Designing a minibinder against a Nocardioides STAS domain-containing protein

The target is a STAS domain-containing protein from Nocardioides.

Target sequence: MEFTSLLTQHDDHADLAVSGELDAFTAGQVRRQVDDAVFDGFEDFVVDVSDVTFVDAGGLSVFVRLRNAMAVRGGAMTITVASPRFRQVTGVAGLAAAFGLDVTAVDDGHLVKGCAVRR

Starting binder sequence: MEKDELIEIGLILVKEKKKKYNGKQFELNFEGKKLIFKSEDEAESYFEKQDLETLENILDYLLEELQ

All structures and binding outcomes here are computational predictions, and none has been measured.

Problem: The binder's Ile9, in helix 1, rests against the target's Leu60, Ser61 and Val64. What does I9V do?

Solution: Predicted affinity is about the same, so the starting design remains the running best. Valine keeps Ser61 and Val64 but no longer reaches Leu60, a contact that seems dispensable on its own.

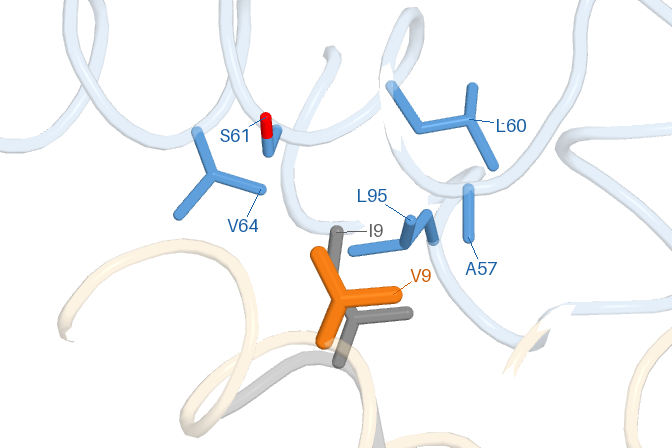
I9V near target Leu60, Ser61 and Val64, with the old side chain in gray, the new one in orange and target residues in blue. Throughout, dashed lines are the polar contacts of just the one model drawn; some don't hold up in repeat predictions, and the text doesn't count them.

Problem: Further along helix 1, the binder's Glu16 lies against target Gly94. How does the charge reversal E16K fare?

Solution: It makes little difference to predicted affinity and is not kept. Lysine touches target Val92 and hydrogen-bonds to the backbone of Gly91 and Val92. These contacts may simply make up for the one lost with Gly94.

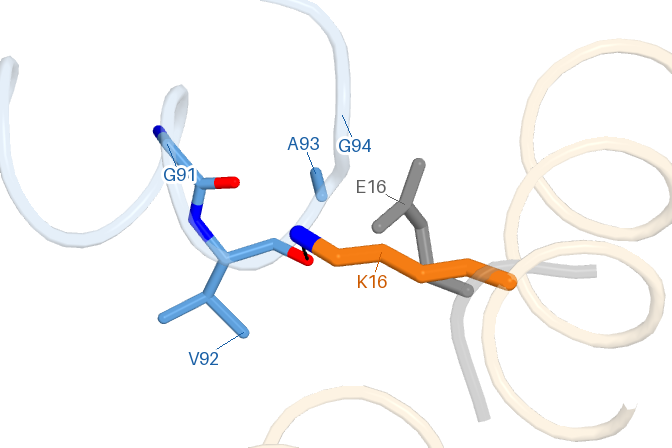
E16K beside target Gly91, Val92, Ala93 and Gly94.

Problem: What if the binder's Ile9, against target Leu60, Ser61 and Val64, takes the substitution I9L?

Solution: Predicted affinity holds steady, and Ile9 stays. Leucine meets target Ala57 and Leu95 instead, while binder Leu13 gains Leu95 and binder Ile12 loses Gly94. This largely nonpolar patch appears to accept several aliphatic shapes.

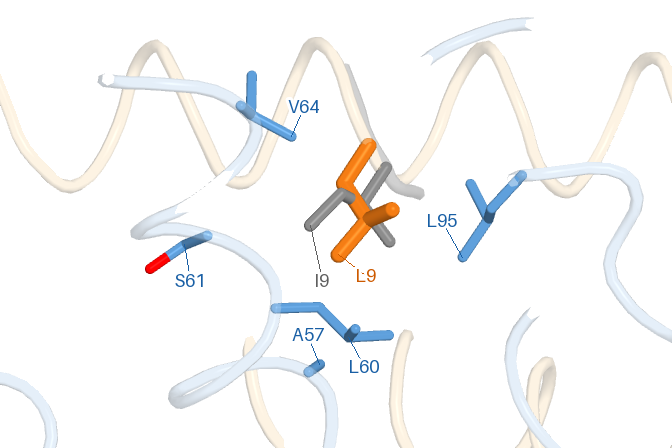
I9L among target Ala57, Leu60, Ser61, Val64 and Leu95.

Problem: The binder's Asp60, in helix 3, hydrogen-bonds to the backbone of target Ala57 and touches target Asp56, a like charge. What happens with D60M?

Solution: Predicted affinity decreases sharply, with no reliable binding pose, and Asp60 stays. Methionine removes the like-charge pairing but cannot match a carboxylate as a hydrogen-bond acceptor. The backbone bond probably matters more than the repulsion.

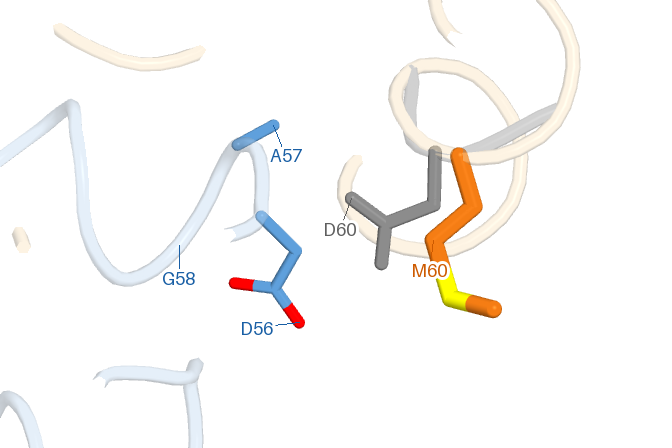
D60M laid onto the earlier design's pose, beside target Asp56, Ala57 and Gly58.

Problem: Binder Glu8 touches target Val64 and hydrogen-bonds to Asn68. Binder Leu13 meets Ala93, Glu16 meets Gly94, and Leu66 grazes Val92. What comes of E8K, L13E, E16D and L66M together?

Solution: The design is dropped after a large decrease in predicted affinity, with its placement on the target uncertain. Putting a charge at Leu13's nonpolar contact could be costly, as could losing Glu8's hydrogen bond, but the effects cannot be separated.

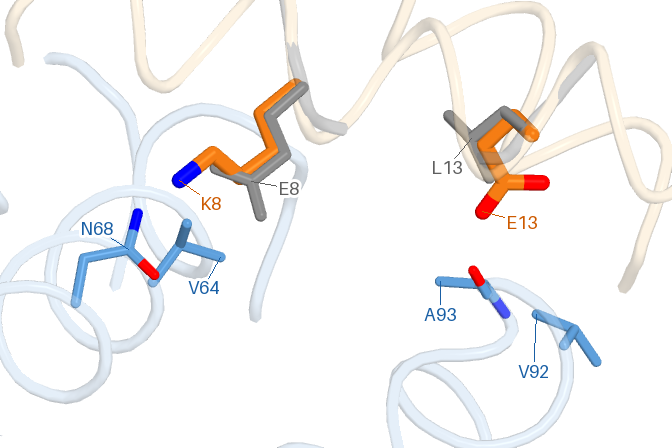
E8K and L13E laid onto the earlier design's pose, near target Val64, Asn68, Val92 and Ala93.

Problem: At the start of helix 1, the binder's Glu2 lies along target Arg31 and forms a salt bridge with it. What is the effect of E2L?

Solution: Predicted affinity is essentially unchanged, and the running best stands. Leucine still lies against Arg31, which suggests that the salt bridge adds little over simple contact.

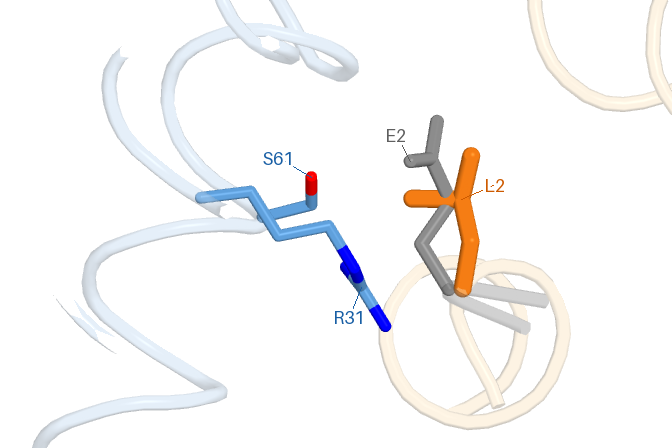
E2L with target Arg31 and Ser61.

Problem: D60R puts a positive charge where binder Asp60 sits close to target Asp56 and bonds to the Ala57 backbone. How does the design respond?

Solution: Predicted affinity decreases steeply, no convincing pose emerges, and Asp60 is retained. Arginine could in principle pair with Asp56, but its side chain donates hydrogen bonds rather than accepting them. As with methionine, a short acceptor seems to be what is missing.

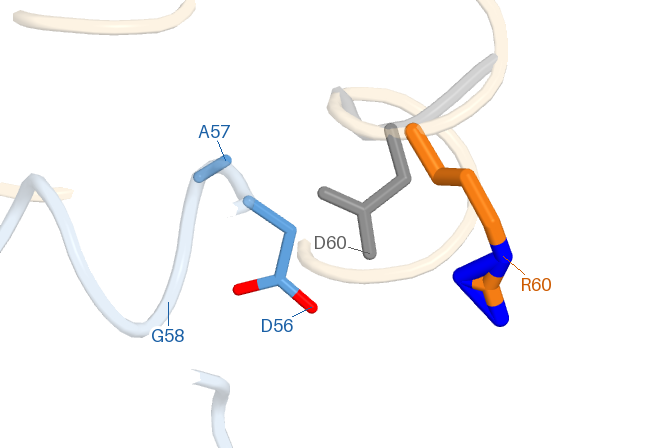
D60R laid onto the earlier design's pose, near target Asp56, Ala57 and Gly58.

Problem: Binder Leu6 touches target Ala57 and Ser61, Leu13 touches Ala93, and Leu59 touches Ala57. The binder's last residue, Gln67, hydrogen-bonds to Arg85 and meets Val92. What do L6R, L13R, L59M and Q67S do together?

Solution: They bring a large decrease in predicted affinity and leave no dependable pose, so none is kept. Long, charged arginines may suit the small target residues poorly, and serine may be too short to reach Arg85.

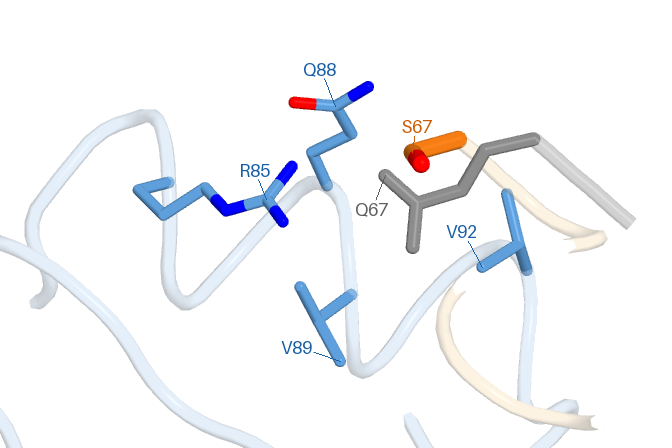
Q67S laid onto the earlier design's pose, near target Arg85, Gln88, Val89 and Val92.

Problem: Binder Glu5 touches target Ser61 and Val64 and forms a salt bridge with Arg65. In binder helix 3, Leu59 and Asp60 meet Ala57, while Leu63 contacts Asp56, Ala57, Val89 and Ala93. How does a design with E5L, L59V, D60H and L63F fare?

Solution: Predicted affinity decreases greatly, the pose is unresolved, and the design is set aside. Replacing Asp60 is a plausible cause given the earlier single substitutions, though the lost salt bridge or a bulkier residue at 63 could contribute.

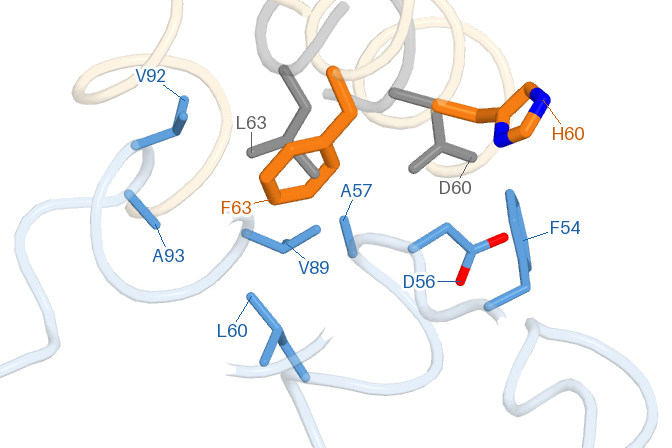
L63F and D60H with target Phe54, Asp56, Ala57, Leu60, Val89, Val92 and Ala93.

Problem: The binder's Met1, in the loop before helix 1, only brushes target Arg31 and Arg65. What does M1S do?

Solution: Predicted affinity increases, and this design becomes the running best. Serine makes just a glancing contact with Arg65, so the contacts do not explain the gain. Serine often caps the start of a helix, which might help here.

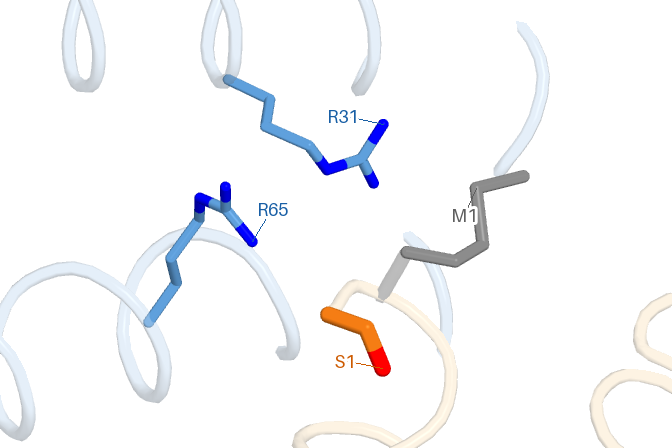
M1S near target Arg31 and Arg65.

Problem: With Ser1 in place, binder Leu13 still sits against target Ala93. What follows from L13Y?

Solution: Predicted affinity decreases, so Leu13 stays. Tyrosine makes only faint contact with target Val92 and Ala93. Binder Leu63 gains Val92 but loses Asp56 and Val89, and binder Gln67 loses Val92. The larger ring seems to fit poorly and unsettle the binder's C-terminal end.

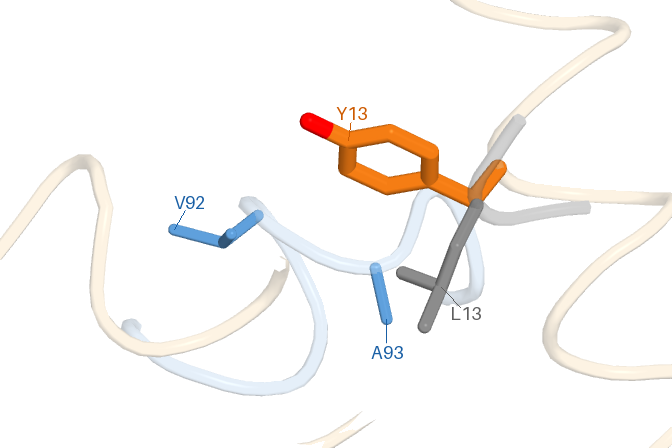
L13Y beside target Val92 and Ala93.

Problem: Binder Glu2 and Glu5 form salt bridges with target Arg31 and Arg65, while Leu6 touches Ser61 and Leu13 touches Ala93. What is the result of E2K, E5Q, L6A and L13N?

Solution: There is a large decrease in predicted affinity, with no trustworthy pose, and the running best is unchanged. The design gives up both salt bridges and shrinks or polarizes two nonpolar side chains, so the damage may be spread along helix 1.

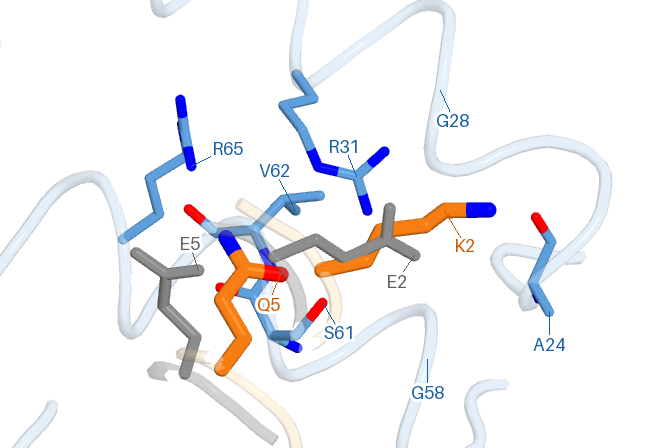
E5Q and E2K laid onto the earlier design's pose, near target Arg31, Ser61 and Arg65.

Problem: Binder Glu2 pairs with target Arg31, Leu6 touches Ser61, Leu63 contacts Asp56, Val89 and Ala93, and Leu66 skims Val92. What happens with E2R, L6E, L63G and L66I?

Solution: Predicted affinity decreases heavily, no clear pose is found, and the substitutions are discarded. Glycine removes Leu63's side chain and tends to weaken helices, while arginine at 2 would face a like charge. Either could matter, as could the new charge at 6.

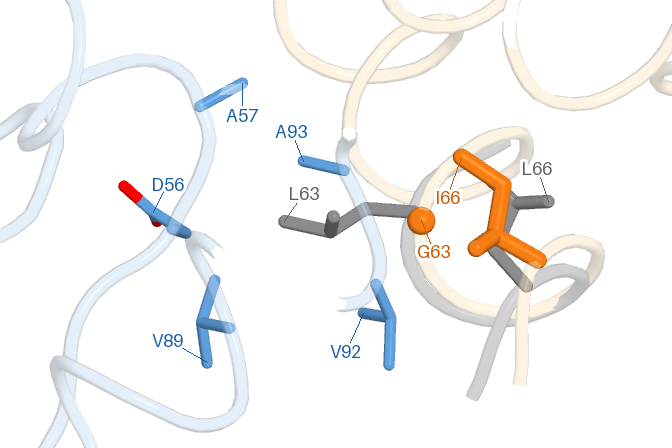
L63G and L66I laid onto the earlier design's pose, near target Asp56, Ala57, Val89, Val92 and Ala93.

Problem: The binder's Leu6 rests on target Ser61. What does L6F do alone?

Solution: Predicted affinity barely moves, and the design is not adopted. Phenylalanine keeps Ser61 and adds target Gly58. Glycine's lack of a side chain probably leaves room for the ring.

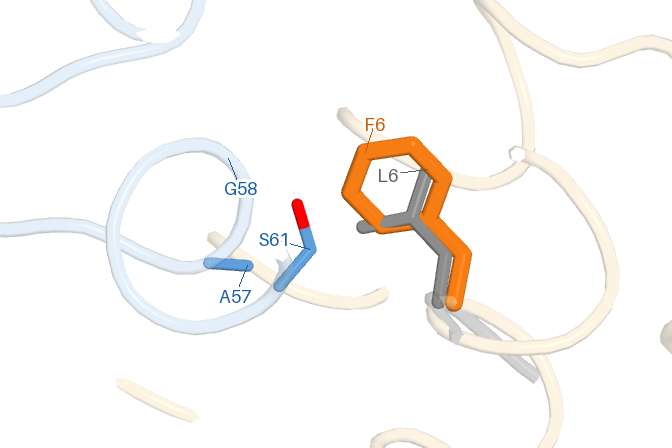
L6F beside target Ala57, Gly58 and Ser61.

Problem: Binder Leu6 touches target Ser61, Ile12 touches Gly94 and Leu95, and Glu16 touches Ala93 and Gly94. Binder Glu40, in helix 2, has no lasting target contact. What comes of L6F, I12V, E16Q and E40L together?

Solution: Predicted affinity increases, and all four enter the running best. Phe6 covers target Ala57, Gly58 and Ser61, Val12 keeps isoleucine's partners, and Leu40 makes no consistent target contact. Gln16 keeps its neighbors and adds a hydrogen bond to the Val92 backbone, plausible because its amide can donate to a carbonyl. Yet E16K also reaches that backbone without a gain, and L6F alone is neutral, so no single substitution earns the credit.

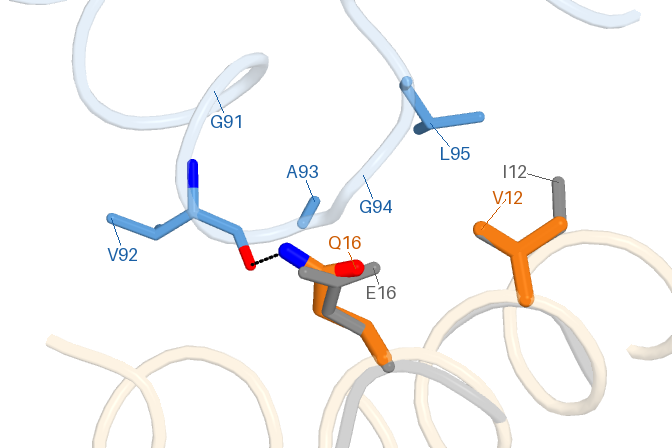
E16Q and I12V with target Gly91, Val92, Ala93, Gly94 and Leu95.

Problem: Binder Glu2 now touches target Arg31, and Glu5 touches Val64 and pairs with Arg65. Binder Phe6 covers Ala57, Gly58 and Ser61, and Ile9 meets Leu60, Ser61 and Val64. How do E2D, E5K, F6L and I9M fare?

Solution: A large decrease in predicted affinity, without a credible pose, leaves the running best in place. Lysine at 5 is a reasonable suspect because it swaps attraction to Arg65 for repulsion, but it is not tested alone.

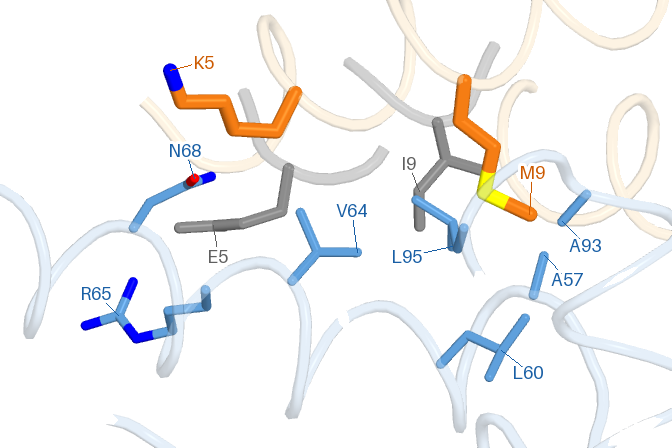
I9M and E5K with target Ala57, Leu60, Val64, Arg65, Asn68, Ala93 and Leu95.

Problem: Binder Glu5 pairs with target Arg65, and Ile9 meets Leu60, Ser61 and Val64. Binder Gln16 and Asp60 hydrogen-bond to the backbone of Val92 and Ala57, respectively. What do E5V, I9V, Q16V and D60E do?

Solution: Predicted affinity decreases markedly, the pose cannot be pinned down, and the design is not kept. I9V is tolerated alone in the starting design, which casts suspicion on the others. The valines at 5 and 16 cannot make the old polar contacts, and glutamate may be too long to reproduce Asp60's bond.

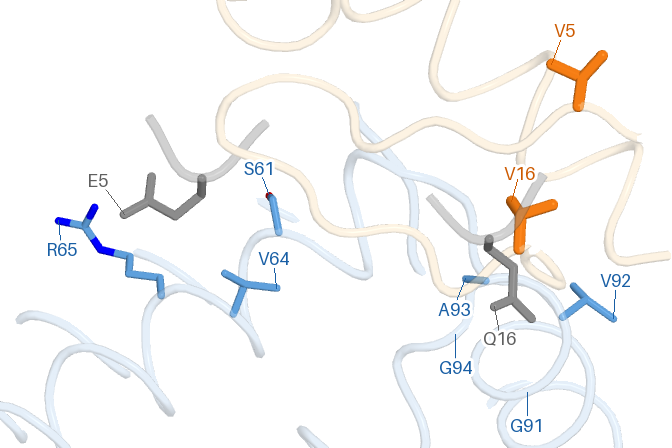
E5V and Q16V laid onto the earlier design's pose, near target Val64, Arg65, Val92, Ala93 and Gly94.

The best design overall carries M1S, L6F, I12V, E16Q and E40L. Its predicted affinity is far higher than the starting design's, and its interface is modelled with confidence.

Final binder sequence: SEKDEFIEIGLVLVKQKKKKYNGKQFELNFEGKKLIFKSLDEAESYFEKQDLETLENILDYLLEELQ

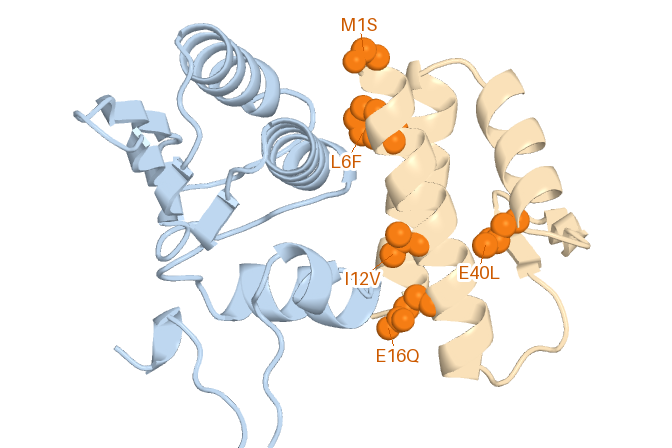
The final complex, with the target in pale blue, the binder in pale orange and side chains that differ from the start as orange spheres.

The predictions favor a binder that lays nonpolar side chains from helices 1 and 3 across the target's Ala57 to Val64 and Val92 to Leu95 stretches. Binder position 6 takes leucine or phenylalanine, 9 takes isoleucine, valine or leucine, and 12 holds valine in the best design. Leucine is preferred to tyrosine at 13. The leucines at 59 and 63 complete this surface, though neither is varied alone.

Among the polar contacts, the predictions most clearly favor keeping binder Asp60 on the backbone of target Ala57, despite the nearby Asp56. The best design also has Glu5 paired with target Arg65, Glu8 with Arg67 and Asn68, Gln16 with the Val92 backbone, and Gln67 with Arg85. Serine is favored over methionine at binder position 1, and position 2 does not need its salt bridge.

The clearest things to avoid are methionine or arginine at binder position 60 and tyrosine at 13. Designs that replace Glu5, put charges at 6 or 13, or strip the side chain from 63 also have much lower predicted affinity, although those substitutions are only seen alongside others.